# Antibody variants against a bacterial BrnT family toxin

A tryptophan on a β-strand was the landmark of this site on the target, a bacterial BrnT family toxin. Beside it lay a patch of phenylalanines and tyrosines, with lysines and arginines around the margins. The binder was an antibody Fv. All structures and outcomes here came from evaluating computer models of the complex, and none was measured.

Target sequence: METYEVIEVIENKPRFQWKESGYKLGEDVYAAFGKTNIGRLLSIFFVYTQDRRAIIVSARDMSDKERKKYVR

Starting design: VH: EVQLVQSGAEVKKPGESLKISCKGSGYIFTDIEIGWVRQMPGKGLEWMGMINPDNSATRYSPSFQGQVTISADKSITTAYLQWSSLKASDTAMYYCARIEFIYVVAILDPWGQGTLVTVSS VL: DIVMTQTPLSSPVTLGQPASISCRSSQSFVGMMGIMGLSWLQQRPGQPPRLLIYKASNRASGVPDRFSGSGAGTDFTLKISRVEAEDVGVYYCMQGVQPTLTFGGGTKVEIK

Structure prediction before any mutation:
Amino acid sequence: METYEVIEVIENKPRFQWKESGYKLGEDVYAAFGKTNIGRLLSIFFVYTQDRRAIIVSARDMSDKERKKYVR
Amino acid sequence: EVQLVQSGAEVKKPGESLKISCKGSGYIFTDIEIGWVRQMPGKGLEWMGMINPDNSATRYSPSFQGQVTISADKSITTAYLQWSSLKASDTAMYYCARIEFIYVVAILDPWGQGTLVTVSS
Amino acid sequence: DIVMTQTPLSSPVTLGQPASISCRSSQSFVGMMGIMGLSWLQQRPGQPPRLLIYKASNRASGVPDRFSGSGAGTDFTLKISRVEAEDVGVYYCMQGVQPTLTFGGGTKVEIK
Repeated sequence: METYEVIEVIENKPRFQWKESGYKLGEDVYAAFGKTNIGRLLSIFFVYTQDRRAIIVSARDMSDKERKKYVR
Repeated sequence: EVQLVQSGAEVKKPGESLKISCKGSGYIFTDIEIGWVRQMPGKGLEWMGMINPDNSATRYSPSFQGQVTISADKSITTAYLQWSSLKASDTAMYYCARIEFIYVVAILDPWGQGTLVTVSS
Repeated sequence: DIVMTQTPLSSPVTLGQPASISCRSSQSFVGMMGIMGLSWLQQRPGQPPRLLIYKASNRASGVPDRFSGSGAGTDFTLKISRVEAEDVGVYYCMQGVQPTLTFGGGTKVEIK
């Protein structure tokens, strides 16, 4: 998983979902589901901080379930 | 079309329990969060909290933490708002709304029609 | 929590004249990718709230172009260029940037 692929997904209008409350107040966990410029489908999980930065927790290829939801 | 249809008006006494519902249709229910908003008679809008219906994770406004329970049953595309022991001060209109996140910014659209809850002695 | 303060509380307007509603936040808020997470909602008498404007200036689907939103930082404005009878109701601003959403206190638009 390359850093530029994560950036490409984030900048390419991905679908966002709130996943859970973060341990730190006001810093929740979100997922972004989208594709890179060449079409690789990624799931990106991050914490959105109070100072408005995204801290990437993990990034991976979409699961089969996630791909089916995304392409509908 | 995306719709949220809420359960009907309720008249209750203090101390009774209540569970009201919000049924979503016209979209994939597990893809989109549902929020709850209270409007007391003649007053403005108050955020209560939300649920991710896919994993059942909830987040409550501090004012409502421990006061209500938000839940969902994804098999029937329905979210719930529940009290274990109603108070007269719970008398209000309750709305559900679909939450769309655009780069983590929450947007409430559409809204359910509302459920009027009246709690009186 | 971000406090949202609306003015005026009530805006009686002659039909066909403009109306302007102000919303001020207790702190500057800009979301991810520079998105201003300010929405405007309309609540007609006896009806649920309805999304009018999102991202400070984007009209929601089906909203007439006489409604416009503007602003940045802590100061936001909803304008109705020519008030019609159907525009009577209470208007709320809402911030969607922090996980605890907050609403303005509402502005009642009525025909005088």

Numbering is sequential along each chain and follows no antibody scheme. In the starting model, VH Glu33, Met50, Asn52, Ala57, Arg59 and Phe101 surrounded target Trp18. CDR-H3 and VL Met32 covered the aromatic patch of target Phe16, Tyr30, Phe46 and Tyr48, while CDR-H1 reached target Lys69 and Arg72. Each variant was built on the best design so far, the baseline, and compared with it.

1. VH I28D left predicted binding about the same. The isoleucine in CDR-H1 had rested against target Arg72. An aspartate might have paired with that arginine, but in this model it only grazed target Lys69, and VH Tyr103 also lost its packing against target Lys13. The starting design remained the baseline.

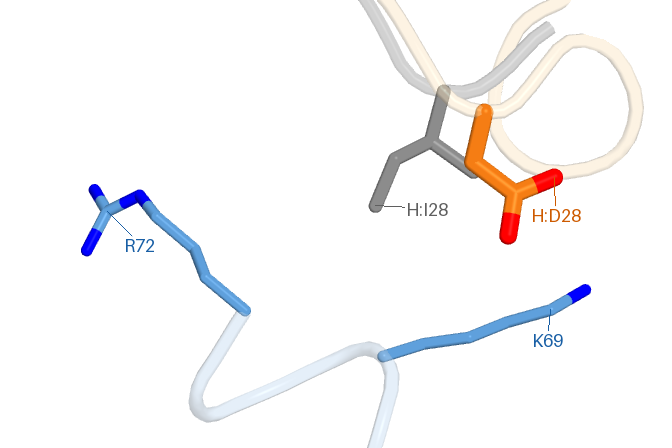
VH I28D beside target Lys69 and Arg72, with the old side chain in gray, the new one in orange and target residues in blue. Only one of the repeated predictions is pictured each time, with dashes for its possible hydrogen bonds; the text counts only contacts that most of the models share.

2. VL N58D made no appreciable difference to the calculation. Neither the asparagine nor the aspartate at this CDR-L2 position kept up any contact with the target, so the added charge had no evident partner. The mutation was not kept.

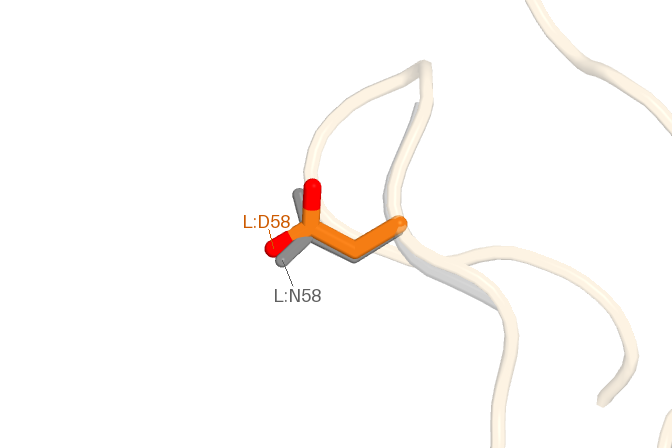
VL N58D, with no target residue near enough to be drawn.

3. VH Y103L was predicted to bind more weakly. The CDR-H3 tyrosine had lain against target Ile10, Lys13, Pro14 and Phe16 and hydrogen-bonded to the backbone of Ile10 and Lys13. Leucine retained only the contact with Phe16, and neighbouring VH Val104 lost its own contact with that ring. A shorter side chain with no hydroxyl apparently could neither fill this space nor satisfy the backbone groups along it. The tyrosine stayed.

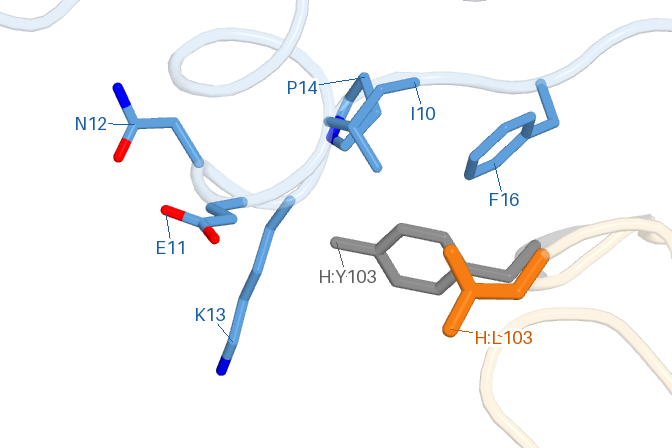
VH Y103L with target Ile10 through Pro14 and Phe16.

4. VH N52P was disfavored by the calculation. The CDR-H2 asparagine had both touched target Trp18 and hydrogen-bonded to its backbone. Proline, which has no hydrogen-bond donor, kept only the packing. The backbone bonds from VH Thr30 and Asp31 to target Gln17 also disappeared, as did the bond from VH Asn55 to the backbone of target Lys19. These wider losses suggested that proline had disturbed how both loops sat along the strand, and it was dropped.

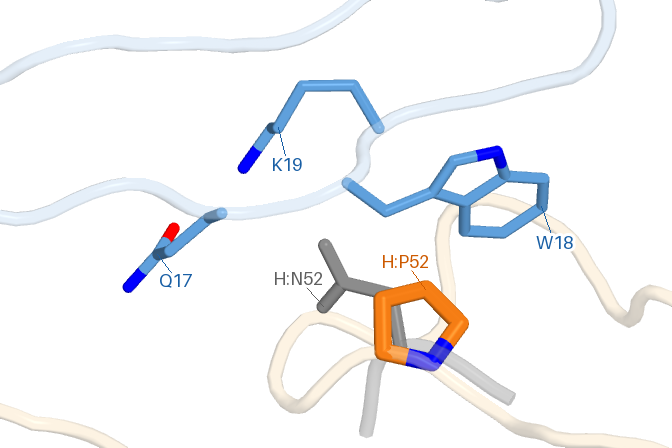
VH N52P with target Gln17, Trp18 and Lys19.

5. VL S28Q performed about as well as the baseline in silico. The CDR-L1 serine had only brushed target Arg52, and the longer glutamine found no lasting partner. The model also lost the salt bridge from VH Asp31 to target Lys69 and the contact of VH Phe101 with target Phe16, at no clear overall cost. Serine was retained.

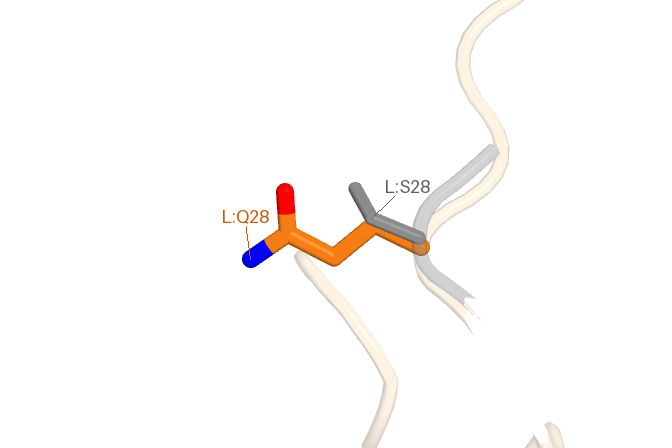
VL S28Q, with no target residue within drawing distance.

6. VL F29L was predicted to bind more tightly and became the baseline. Phenylalanine and leucine alike made only glancing contact with target Arg52, so direct contacts at this CDR-L1 position did not explain the gain. Elsewhere, VL Val97 came to rest against Arg52, while VH Arg59 lost its hydrogen bond to target Ser21 and VL Met32 lost touch with target Ile10. The smaller side chain may have let the VL loops settle differently.

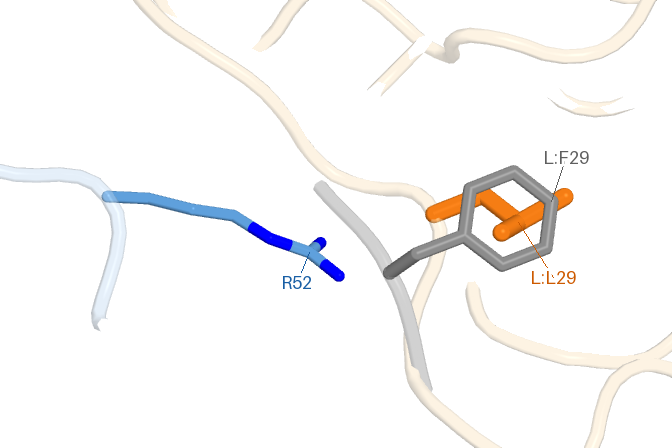
VL F29L with target Arg52.

7. VH V104P outperformed the baseline in silico and was carried forward. Proline met the same target rings as valine had, those of Phe16, Tyr30, Phe46 and Tyr48, while VL Met32 lost its contact with Phe16. With no new partner to account for the result, a plausible reading was that proline held CDR-H3 in a suitable shape. Its ring restricts the backbone and also tends to sit well against aromatic faces.

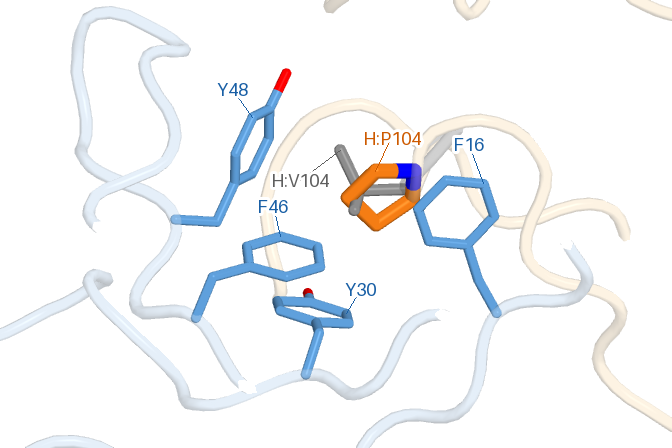
VH V104P with target Phe16, Tyr30, Phe46 and Tyr48.

8. VH D54Y/A57G was expected to reduce affinity. In the baseline, Asp54 of CDR-H2 had formed salt bridges with target Lys65 and Lys69. Tyrosine leaned against Lys65 and hydrogen-bonded to it, but offered no countercharge. VH Ala57 had contacted target Trp18 and Glu20, whereas glycine, lacking the methyl group, scarcely reached Trp18. Either loss could have been responsible, and neither mutation was kept.

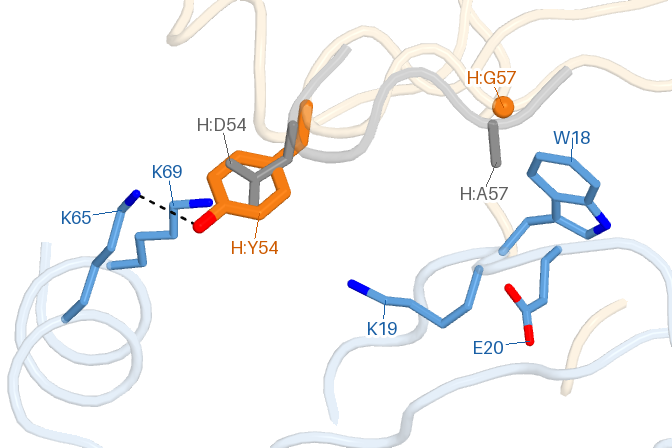
VH D54Y/A57G with target Trp18, Lys19, Glu20, Lys65 and Lys69.

9. VH T58K/VL V30R had little effect on predicted affinity. At VH position 58 in CDR-H2, lysine skimmed target Trp18 and Ser21 just as threonine had. VL position 30 in CDR-L1 bonded to target Arg52 through its backbone, which arginine could supply as readily as valine. VL Met32 lost its contact with target Phe46. Neither new charge found a partner, and the baseline stood.

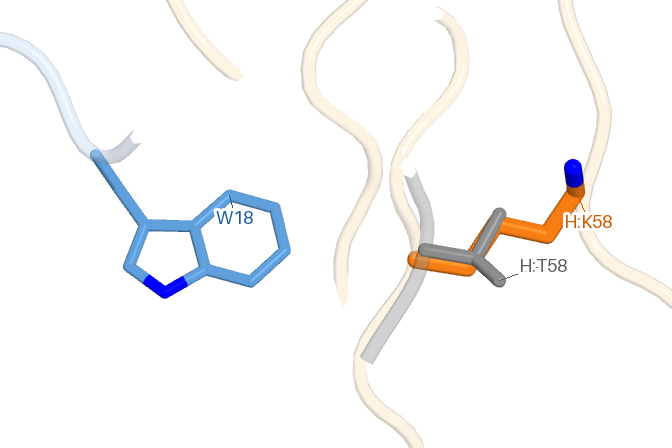
VH T58K with target Trp18.

10. VH I28D/I32F was favored by the calculation, and both CDR-H1 mutations entered the baseline. This time Asp28 preserved the packing against target Arg72 and added a salt bridge to it. VH position 32 had no persistent target contact as either residue. The backbone of VH Thr30 gained a hydrogen bond to target Lys69, although VH Lys74 in the framework came close to the like charge of target Lys65. Because I28D alone had been neutral in the starting design, Phe32 may have helped position the loop, but the baseline had also changed and the credit could not be assigned.

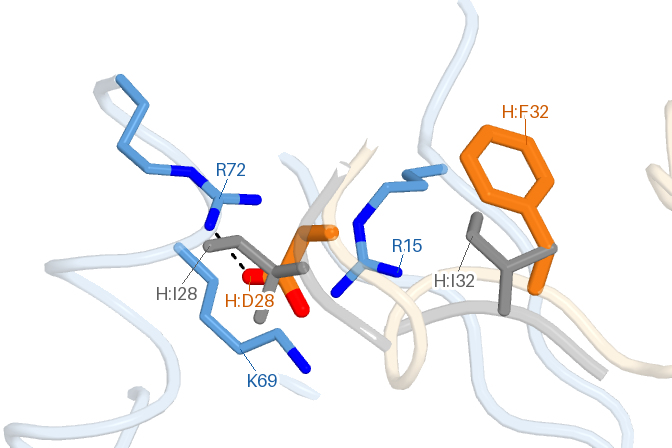
VH I28D/I32F with target Arg15, Lys69 and Arg72.

11. VH N52A/P104I underperformed in silico. Alanine still touched target Trp18 but could not make the asparagine's bond to its backbone. Isoleucine reached the same aromatic residues as proline, without the ring's restraint. VL Met33 lost contact with target Glu11 and VL Val97 with target Arg52, and contacts regained at target Phe16, Gln17 and Ser21 evidently did not compensate. Either mutation could have carried the cost, and the pair was set aside.

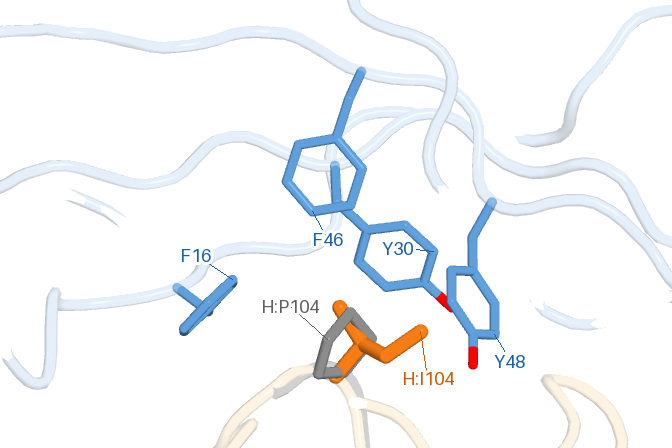
VH P104I with target Phe16, Tyr30, Phe46 and Tyr48.

12. VH P104V, a return to the starting residue, was predicted to weaken binding. Valine covered the same aromatic patch, and the model even recovered the packing of VH Tyr103 against target Lys13 and of VL Met32 against target Phe16. The contacts alone therefore did not explain the decline, which fitted the idea that proline contributed through loop shape. Proline stayed.

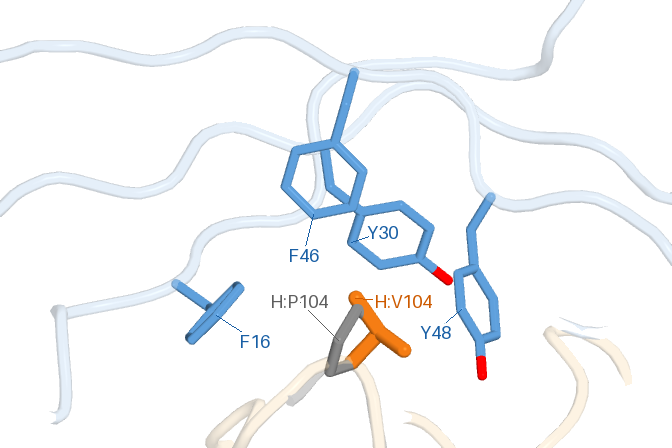
VH P104V with target Phe16, Tyr30, Phe46 and Tyr48.

13. VH P104T/VL M33R was predicted to bind far more weakly. Threonine brought a hydroxyl into the aromatic patch and lost contact with target Phe16, while adjacent VH Tyr103 lost its bond to the backbone of target Lys13. In CDR-L1, arginine kept methionine's contact with target Glu11 and added a salt bridge. Neither that bridge nor contacts regained elsewhere with target Phe16 and Gln17 rescued the pair, which was discarded.

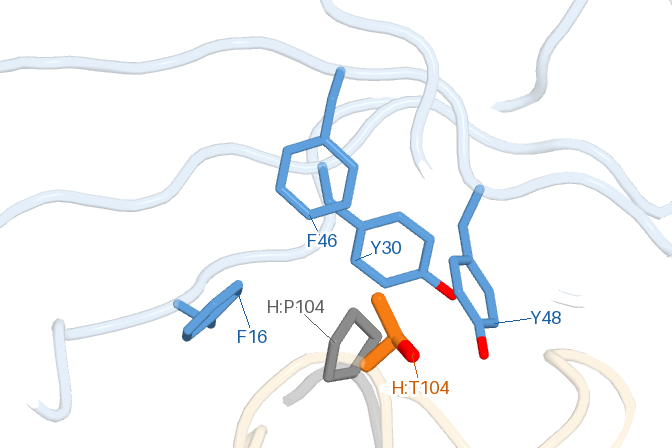
VH P104T with target Phe16, Tyr30, Phe46 and Tyr48.

14. VH E33K was strongly disfavored by the calculation. The CDR-H1 glutamate had hydrogen-bonded to the backbone of target Trp18. Lysine stayed against the tryptophan but bonded to target Gln17 instead. VH Asp28 lost both its packing and its salt bridge with target Arg72, and VH Thr30 lost its backbone bond to Gln17, although VH Asp31 and Thr58 gained contacts. Replacing an acceptor with a positively charged donor probably upset the fit of the loop against this basic part of the target. Glutamate was retained.

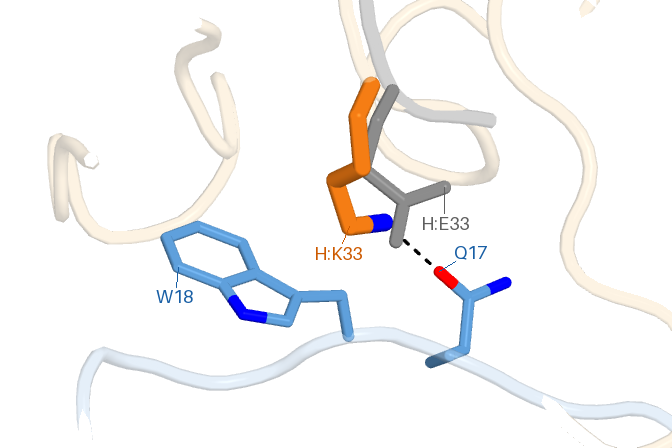
VH E33K with target Gln17 and Trp18.

15. VH P104T on its own was expected to hurt binding. Threonine again missed target Phe16, and VH Tyr103 again lost its bond to the backbone of target Lys13. VH Thr30 also lost its backbone bond to target Lys69, while VL Met32 picked up target Ile10 and Phe16. A polar, less constrained residue seemed a poorer match for the patch, and it was not kept. The penalty was smaller than in variant 13, suggesting that VL M33R had added to the harm there despite its salt bridge.

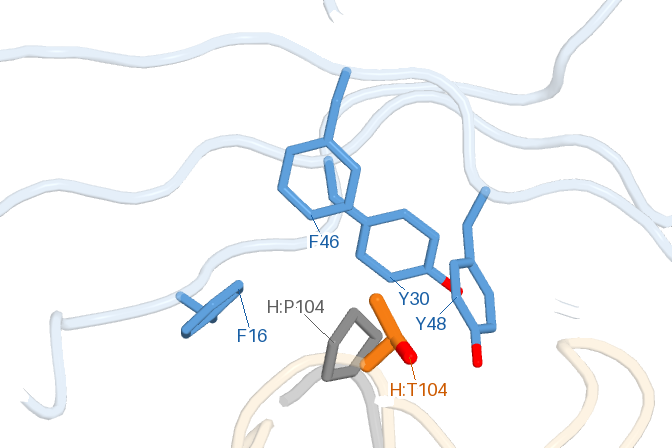
VH P104T among target Phe16, Tyr30, Phe46 and Tyr48.

16. VL V97N/P99G came out about level with the baseline in the calculation. In CDR-L3, asparagine maintained valine's contact with target Arg52, whereas glycine gave up proline's contacts with target Gly26 and Asp28 and only just reached Tyr30. VL Gln98 gained packing against target Tyr48 and a bond to the backbone of target Thr49. VL Met32 gained target Ala54 but lost Phe46 and its backbone bond to Tyr48. Gains and losses appeared to cancel, and the baseline was unchanged.

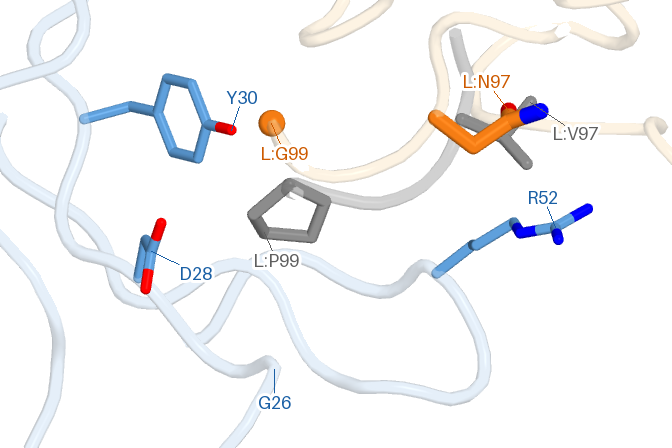
VL V97N/P99G with target Gly26, Asp28, Tyr30 and Arg52.

17. VH Y103W was expected to reduce affinity sharply. Tryptophan still lay against target Ile10, Pro14 and Phe16, but the hydrogen bonds to the backbone of Ile10 and Lys13 were gone. VL Met32 lost its contact with target Phe46 and its bond to Tyr48 while gaining Ala54, and VL Met33 parted from target Glu11. Taken with the leucine variant, this pointed to a role for the tyrosine hydroxyl, and the bulkier indole may also have displaced CDR-L1. Tyrosine was kept.

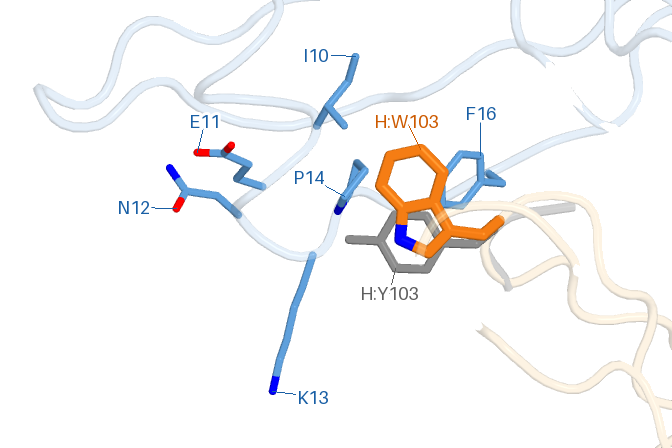
VH Y103W with target Ile10 through Pro14 and Phe16.

The best design overall was variant 10, carrying VH I28D/I32F/V104P and VL F29L. It was predicted to bind far more tightly than the starting design, and its interface was modelled with confidence.

Final design: VH: EVQLVQSGAEVKKPGESLKISCKGSGYDFTDFEIGWVRQMPGKGLEWMGMINPDNSATRYSPSFQGQVTISADKSITTAYLQWSSLKASDTAMYYCARIEFIYPVAILDPWGQGTLVTVSS VL: DIVMTQTPLSSPVTLGQPASISCRSSQSLVGMMGIMGLSWLQQRPGQPPRLLIYKASNRASGVPDRFSGSGAGTDFTLKISRVEAEDVGVYYCMQGVQPTLTFGGGTKVEIK

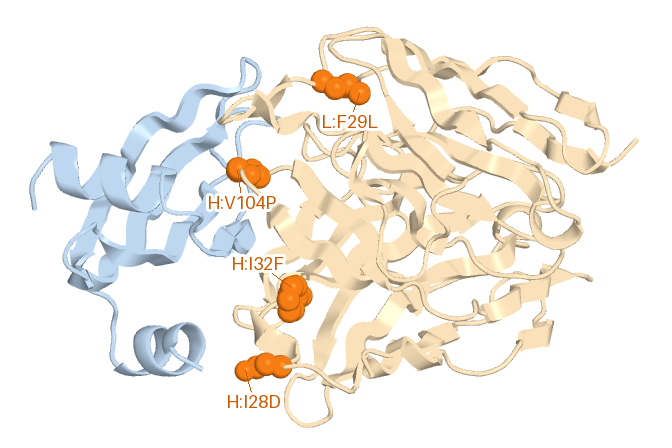
The whole final complex, with the target in pale blue, the binder in pale orange and the side chains that differ from the start as orange spheres.

For this target, the predictions favored a binder that combined close packing with hydrogen bonds to exposed backbone. Around target Trp18, that meant glutamate at VH 33 and asparagine at VH 52, both bonded to its main chain, with VH Met50, Ala57, Arg59 and Phe101 gathered around it. In CDR-H3, they favored tyrosine at VH 103 to reach the backbone of target Ile10 and Lys13, and proline at VH 104 against the aromatic patch. The preferred design met the basic margin of target Arg15, Lys65, Lys69 and Arg72 with aspartates at VH 28, 31 and 54, the first favored only in a variant that also carried VH Phe32. Leucine was preferred to phenylalanine at VL 29, although it hardly met the target.

The calculations argued against lysine at VH 33, proline at VH 52, leucine or tryptophan at VH 103, and valine or threonine at VH 104. They also disfavored VH D54Y/A57G and VH N52A/P104I as pairs. The changes tried at VH 58 and VL 28, 30, 58, 97 and 99 offered no predicted gain.